Designing a minibinder against an archaeal hydrolase

The target was L-2-amino-thiazoline-4-carboxylic acid hydrolase from Archaea, or possibly one domain of it. Its site was a mostly helical surface of aliphatic and aromatic side chains interspersed with charged ones.

Target sequence: MSETRYYRDLLLIFMARILEKEFGEEALDLLVEWKYKKTKERWREIARTTGRSDPEYLFRLFSKEAHDFEVIKKEKNALEVKVKKCVHADVFKRFNATDVGQKLICNGDHAVVEGFNPKIRFTRPKLLMAGDDCCHFKFELEE

Starting binder, 63 residues: GDDEEDTEETWRELLRRARGNPRARRALEAFHRPMKEAEDLEEIFEDIVEGFIRILARFLGRN

Co-folded model of the target and the binder:
Amino acid sequence: MSETRYYRDLLLIFMARILEKEFGEEALDLLVEWKYKKTKERWREIARTTGRSDPEYLFRLFSKEAHDFEVIKKEKNALEVKVKKCVHADVFKRFNATDVGQKLICNGDHAVVEGFNPKIRFTRPKLLMAGDDCCHFKFELEE
Amino acid sequence: GDDEEDTEETWRELLRRARGNPRARRALEAFHRPMKEAEDLEEIFEDIVEGFIRILARFLGRN
């Protein structure tokens, strides 16, 4: 795991816990909302500047540095990836923070799709951060 | 980067804004240490620091 990814995760955990401790769940909700919006805005810009809108482009979300994953399908209109290990899940579990990890990390994948192309149908029935044995990503674009 | 002085100026400004607000000061003190330890990775944390400032400002009671 890169030192950079590790420290970024730690700062997110510290920020979430500190704000929640001092200002309650409202502060955490606002942080989650802010981060979701920032991610959505970023991916809307990516779509605009690249001209891409296809699920295959979202394969960029997965890297061998952060994930142990298997590609089930990688086509223009369908991307399916099974992640067996995720360094973010490992860090958040280690710090007993998987509740905020789901909100601040995993929830961001929905913001990615919403920003990039909201016509993409995104499902993820299994989630490592929630205690499942994998994350199973499916991105589908009809037509 | 090596932009330590700008980070310390932002920190001092936040402390000034949190004067008379012990919850905000505790949050600033608790967050400053891990931020300072990651100083060499400053550019990666600019968005995290922005997030912290933005949420904290909602609870400072702006003039």

Every structure here was modeled and every binding outcome predicted, with nothing measured.

At the start, the binder's helix 2 lay along target Y7, L11, F14, M15, I18 and E22. The following loop passed target R8, and helix 3 covered a stretch including target L19, F23, L30 and W34. Each candidate was made from the best design so far, called the baseline, and compared with it.

Predicted binding of the target deteriorated after F59G. In helix 3, the phenylalanine had rested against target F23, E26, A27 and L30. With glycine, the binder could not be placed reliably. Losing both the ring's surface and some helix stability was a plausible cause, and F59 stayed.

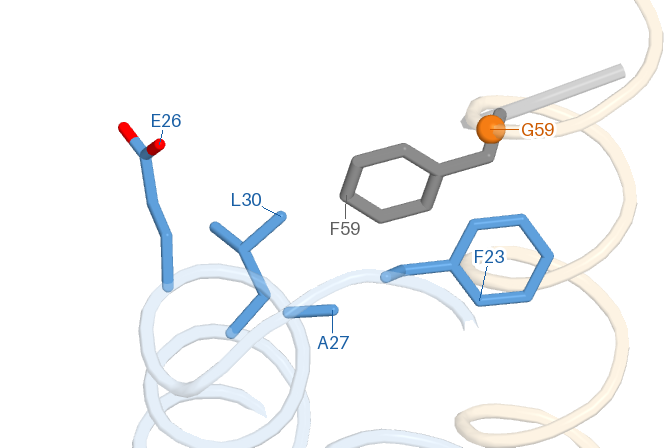
F59G beside target F23, E26, A27 and L30, with the old side chain in gray, the new in orange and target residues in blue. Only one of the repeated predictions is pictured each time, with dashes for its possible hydrogen bonds; only those that persist from model to model count as bonds in the text.

The short version for F52H was a prediction of worse binding. This helix 3 phenylalanine had touched target M15 and L19, and the histidine variant gave no dependable model of the complex. A polar ring may have been poorly suited to neighbors whose side chains offered it little hydrogen bonding.

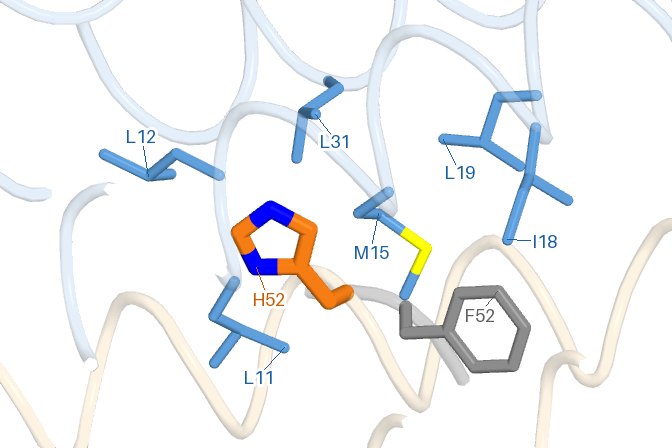
F52H among target residues including M15, L19 and L31.

In the P34K variant, the binder's modeled hold on the target was weaker. The proline in helix 2 had sat against target F14, while lysine left the binding geometry uncertain. A long, charged chain was presumably a poor replacement for a compact nonpolar ring.

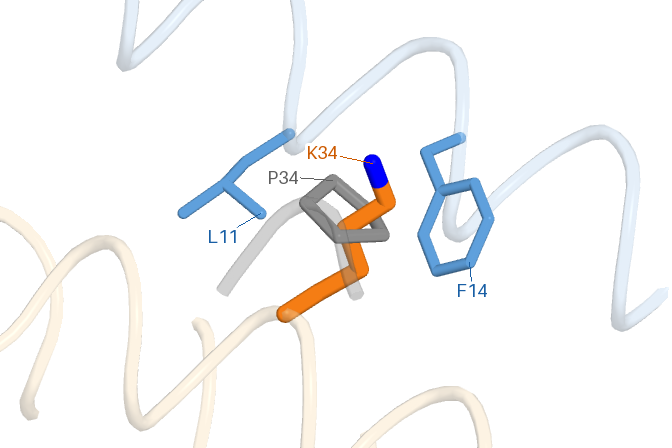
P34K with target L11 and F14.

Computed binding declined after R23W. The helix 2 arginine had donated a hydrogen bond to the backbone of target E22 and leaned on target F23. No trustworthy arrangement emerged for tryptophan, whose rigid ring perhaps could not reproduce that flexible polar reach.

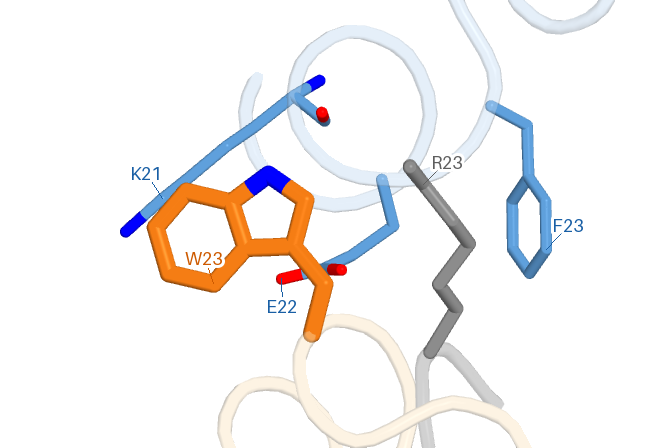
R23W laid onto the earlier design's pose, near target K21, E22 and F23.

For I55L, the prediction was worse binding. The isoleucine in helix 3 had nestled among target L19, A27, L30 and L31, and with leucine the binder's placement became unclear. Since the two residues are equal in size, the result suggested that branching shape mattered. The starting design remained the baseline.

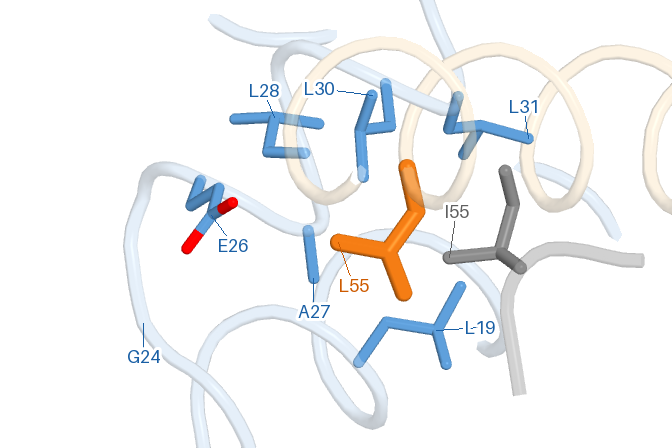
I55L overlaid on the earlier pose, among target residues including L19, A27, L30 and L31.

With F45D, the binder's predicted hold was stronger. The loop phenylalanine had contacted target Y7, R8 and L11, whereas aspartate only grazed R8. Elsewhere, binder E43 met target T4, and binder D47 gained a backbone hydrogen bond to target W34 and contact with K38, although binder R23, R26 and I44 lost some packing. An acidic loop may have settled better beside the target's positive charges. F45D entered the baseline.

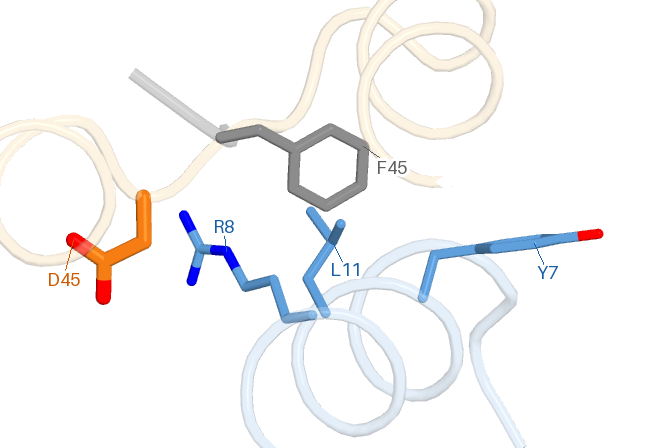
F45D with target Y7, R8 and L11.

Modeled binding remained comparable after A30R. The helix 2 alanine had only brushed target F14 and I18 in this baseline, and arginine found no lasting partner. The position apparently contributed little either way, and alanine was retained.

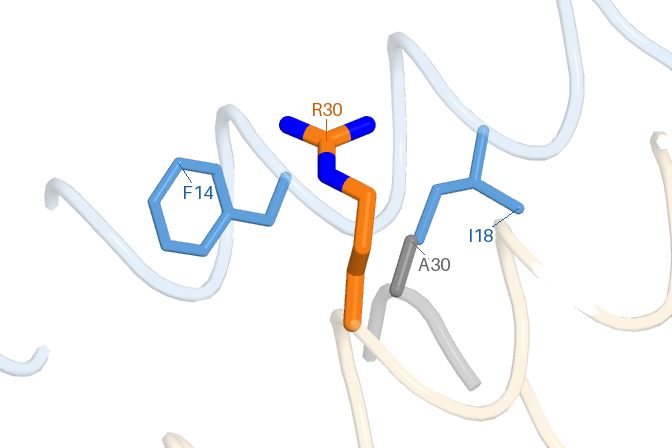
A30R near target F14 and I18.

In short, I55K was predicted to bind far worse. Isoleucine's contacts with target L19, A27, L30 and L31 gave way to a complex that could not be modeled with confidence. Burying a charge among those nonpolar side chains would probably have been costly.

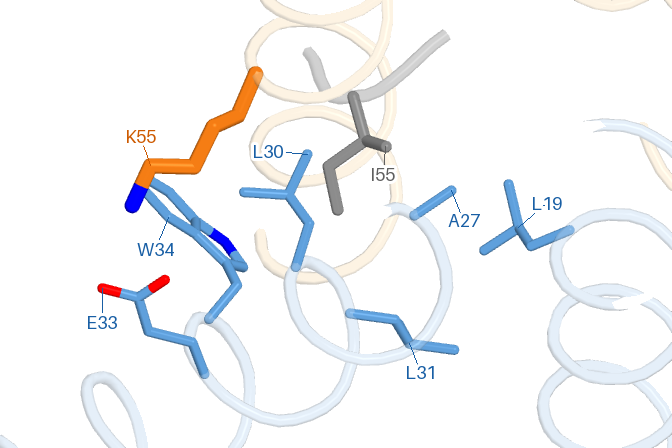
I55K among target residues including L19, A27, L30 and L31.

In the F31L variant, the computed hold was stronger. Phenylalanine in helix 2 had touched target L11 and M15, and leucine kept both while also reaching F14 and I18. Binder M35 gained contact with target L11 and binder E43 with target R5, though binder L56 lost target L19. The smaller side chain may have let the helix seat more closely. F31L was carried forward with F45D.

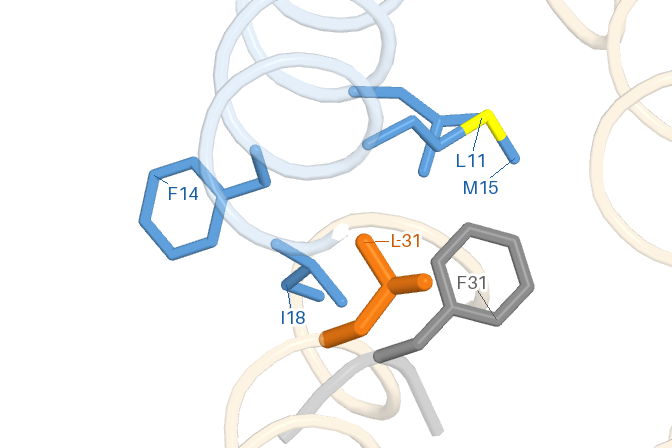
F31L with target L11, F14, M15 and I18.

Predicted binding deteriorated sharply after I55A. Alanine remained nonpolar but was presumably too short to fill the space among target L19, A27, L30 and L31, and no reliable placement was found. Together, the leucine, lysine and alanine results pointed to a need for isoleucine's shape, hydrophobicity and volume.

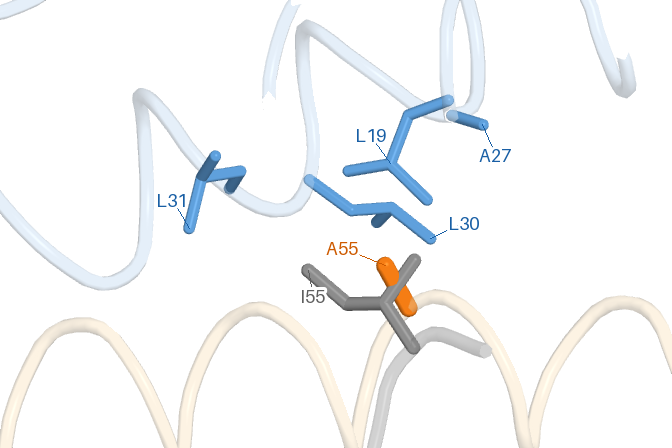
I55A with target L19, A27, L30 and L31.

The forecast for A38R was much worse binding. Both alanine and arginine touched target Y7 from helix 2, but binder L41 lost its contact with that tyrosine, and binder E43 lost target R5. The larger residue may have pushed its neighbors away from the target.

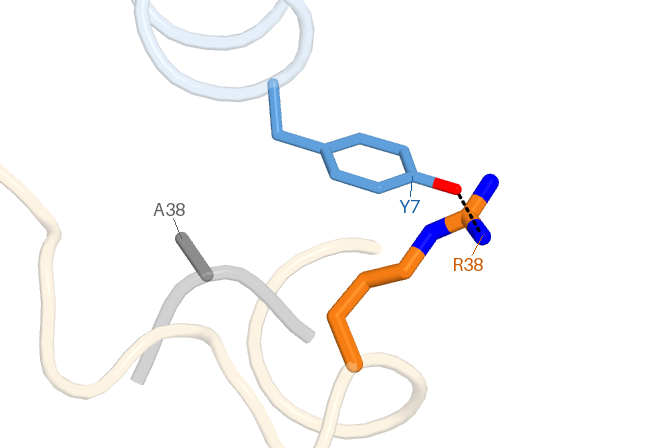
A38R beside target Y7, with the old binder laid onto the new pose.

With F59L, the modeled hold was far weaker. Where the ring had spanned target F23, E26, A27 and L30, leucine reached only F23. Binder R23 and R26 gained polar interactions with target E22, but binder A27 lost target I18, and binder E43 lost target R5 and R8. As with glycine, the result suggested that the ring's breadth mattered.

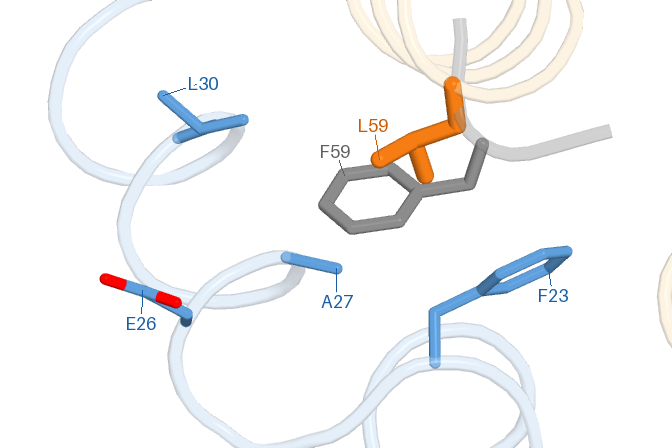
F59L with target F23, E26, A27 and L30.

Computed binding improved after L41S. Near the end of helix 2, serine touched target Y7 as leucine had. The gains lay elsewhere: binder E43 hydrogen-bonded to the backbone of target Y6, binder P34 met target L11, and binder D45 settled against target R8, while binder L60 lost target F23. A smaller residue may have let the adjoining loop approach. The baseline became F31L+L41S+F45D.

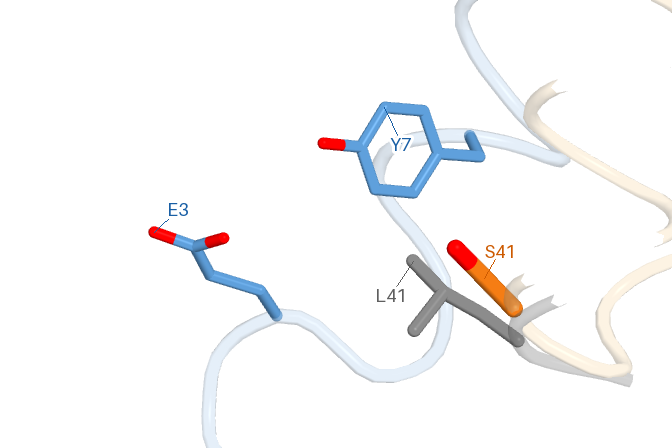
L41S near target E3 and Y7.

The short version for S41V was far worse predicted binding. Serine's contact with target Y7 became a glancing one with target E3. Binder E43 gained a salt bridge to target R8 but lost R5 and its hydrogen bonds to the Y6 and Y7 backbone. Valine's branching may have disturbed the loop's approach.

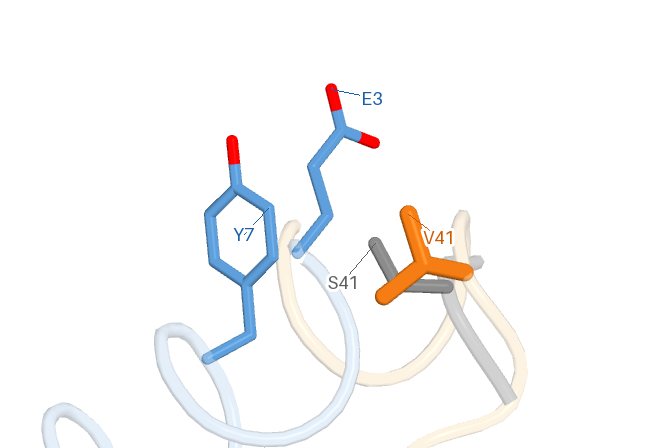
S41V near target E3 and Y7.

In the S41D variant, the expected hold was much weaker. Aspartate left target Y7 and scarcely reached T4. Binder A38 also lost that tyrosine, and binder E43 lost target R5 and the Y6 backbone. Serine's advantage over leucine, valine and aspartate suggested a preference for a small, uncharged residue.

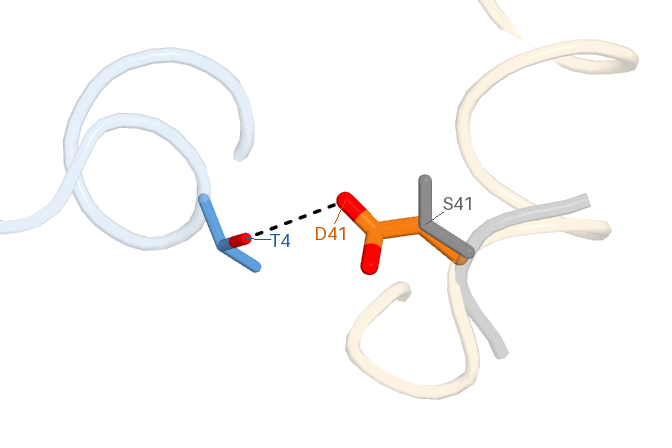
S41D near target T4, with the old binder overlaid on the new pose.

Modeled binding fell steeply after G51M. The helix 3 glycine had hardly touched target L31 and W34, while methionine lay against W34 and K35. However, binder P34 and M35 lost target L11, and binder E43 lost target R5. Added bulk on one helix may have lifted the other away.

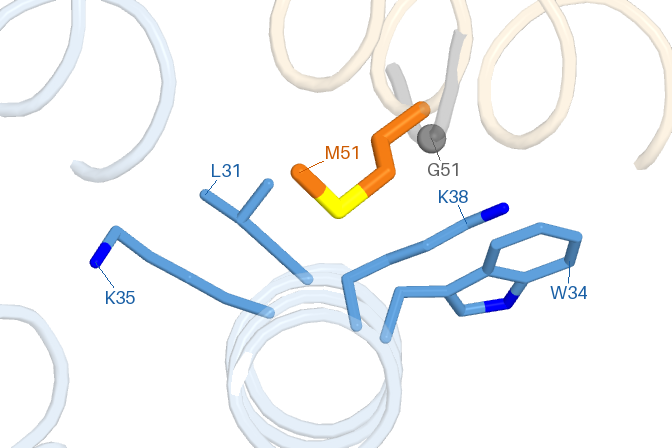
G51M with target L31, W34, K35 and K38.

For E37Y, the prediction was far worse binding. The helix 2 glutamate had rested on target Y7, but the new ring made no consistent contact. Binder A38 and S41 also lost target Y7, and binder E43 lost target R5. Disruption there apparently outweighed new packing by binder I44 and L60.

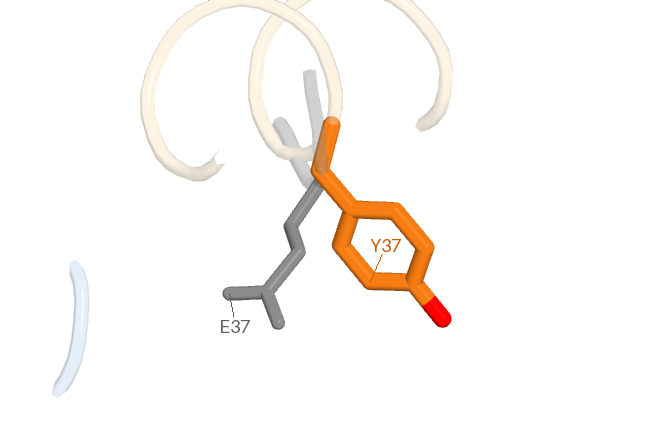
E37Y with the old binder laid onto the new pose and no target residue near enough to draw.

With F52G, the binder's predicted hold was stronger. The ring had pressed on target M15 and L19, whereas glycine only skimmed them and L31. Binder A38 gained target L11, and binder D45 formed salt bridges with target R8 and K35, though binder E43 lost a backbone hydrogen bond to target R8. Removing the ring may have allowed closer seating, whereas histidine, tried on an earlier baseline, had kept the bulk and added polarity. F52G was kept.

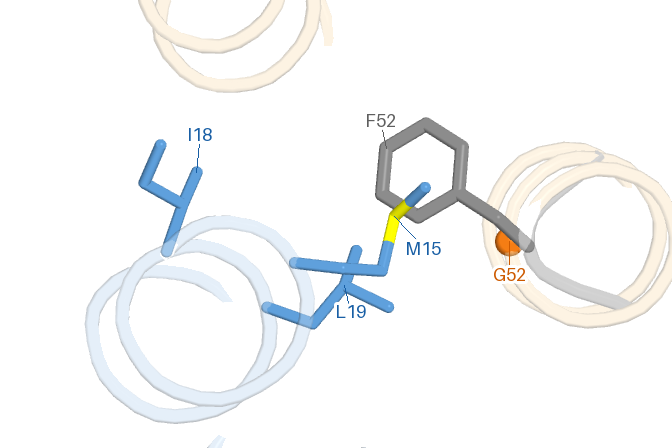
F52G with target M15, I18 and L19.

The best design overall carried the substitutions F31L+L41S+F45D+F52G. It had a confidently modeled interface and was predicted to bind far better than the start.

Final sequence: GDDEEDTEETWRELLRRARGNPRARRALEALHRPMKEAEDSEEIDEDIVEGGIRILARFLGRN

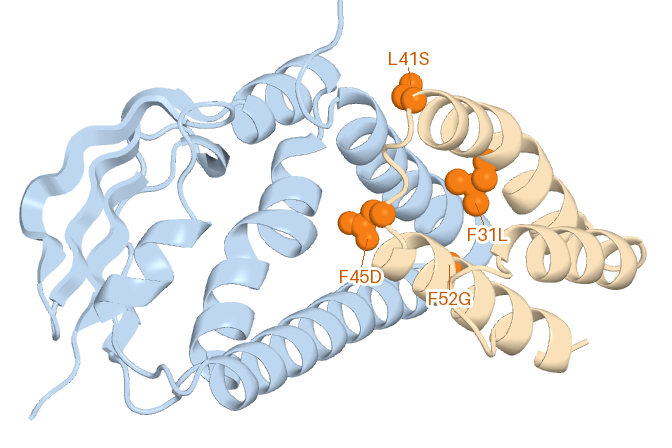
The final complex, with the target pale blue, the binder pale orange and side chains that differ from the start as orange spheres.

The predictions favored a nonpolar center with a close fit. On helix 3, that meant isoleucine at binder position 55, among target L19, A27, L30 and L31, and phenylalanine at 59, against target F23, E26 and A27. On helix 2, it meant leucine at 31 and proline at 34, around target F14. Small residues were preferred at binder positions 38, 41, 51 and 52, probably because they let the surfaces meet.

Around that center, the predictions favored polar partners: binder R23 beside target E22, binder E37 against target Y7, and an acidic loop in which E43 reached the target backbone from Y6 to R8 and D45 paired with target R8 and K35. They argued against reshaping binder I55, shrinking F59, putting lysine at 34 or aromatic rings at 23 or 37, adding bulk at 38 or 51, and placing a branched or acidic side chain at 41.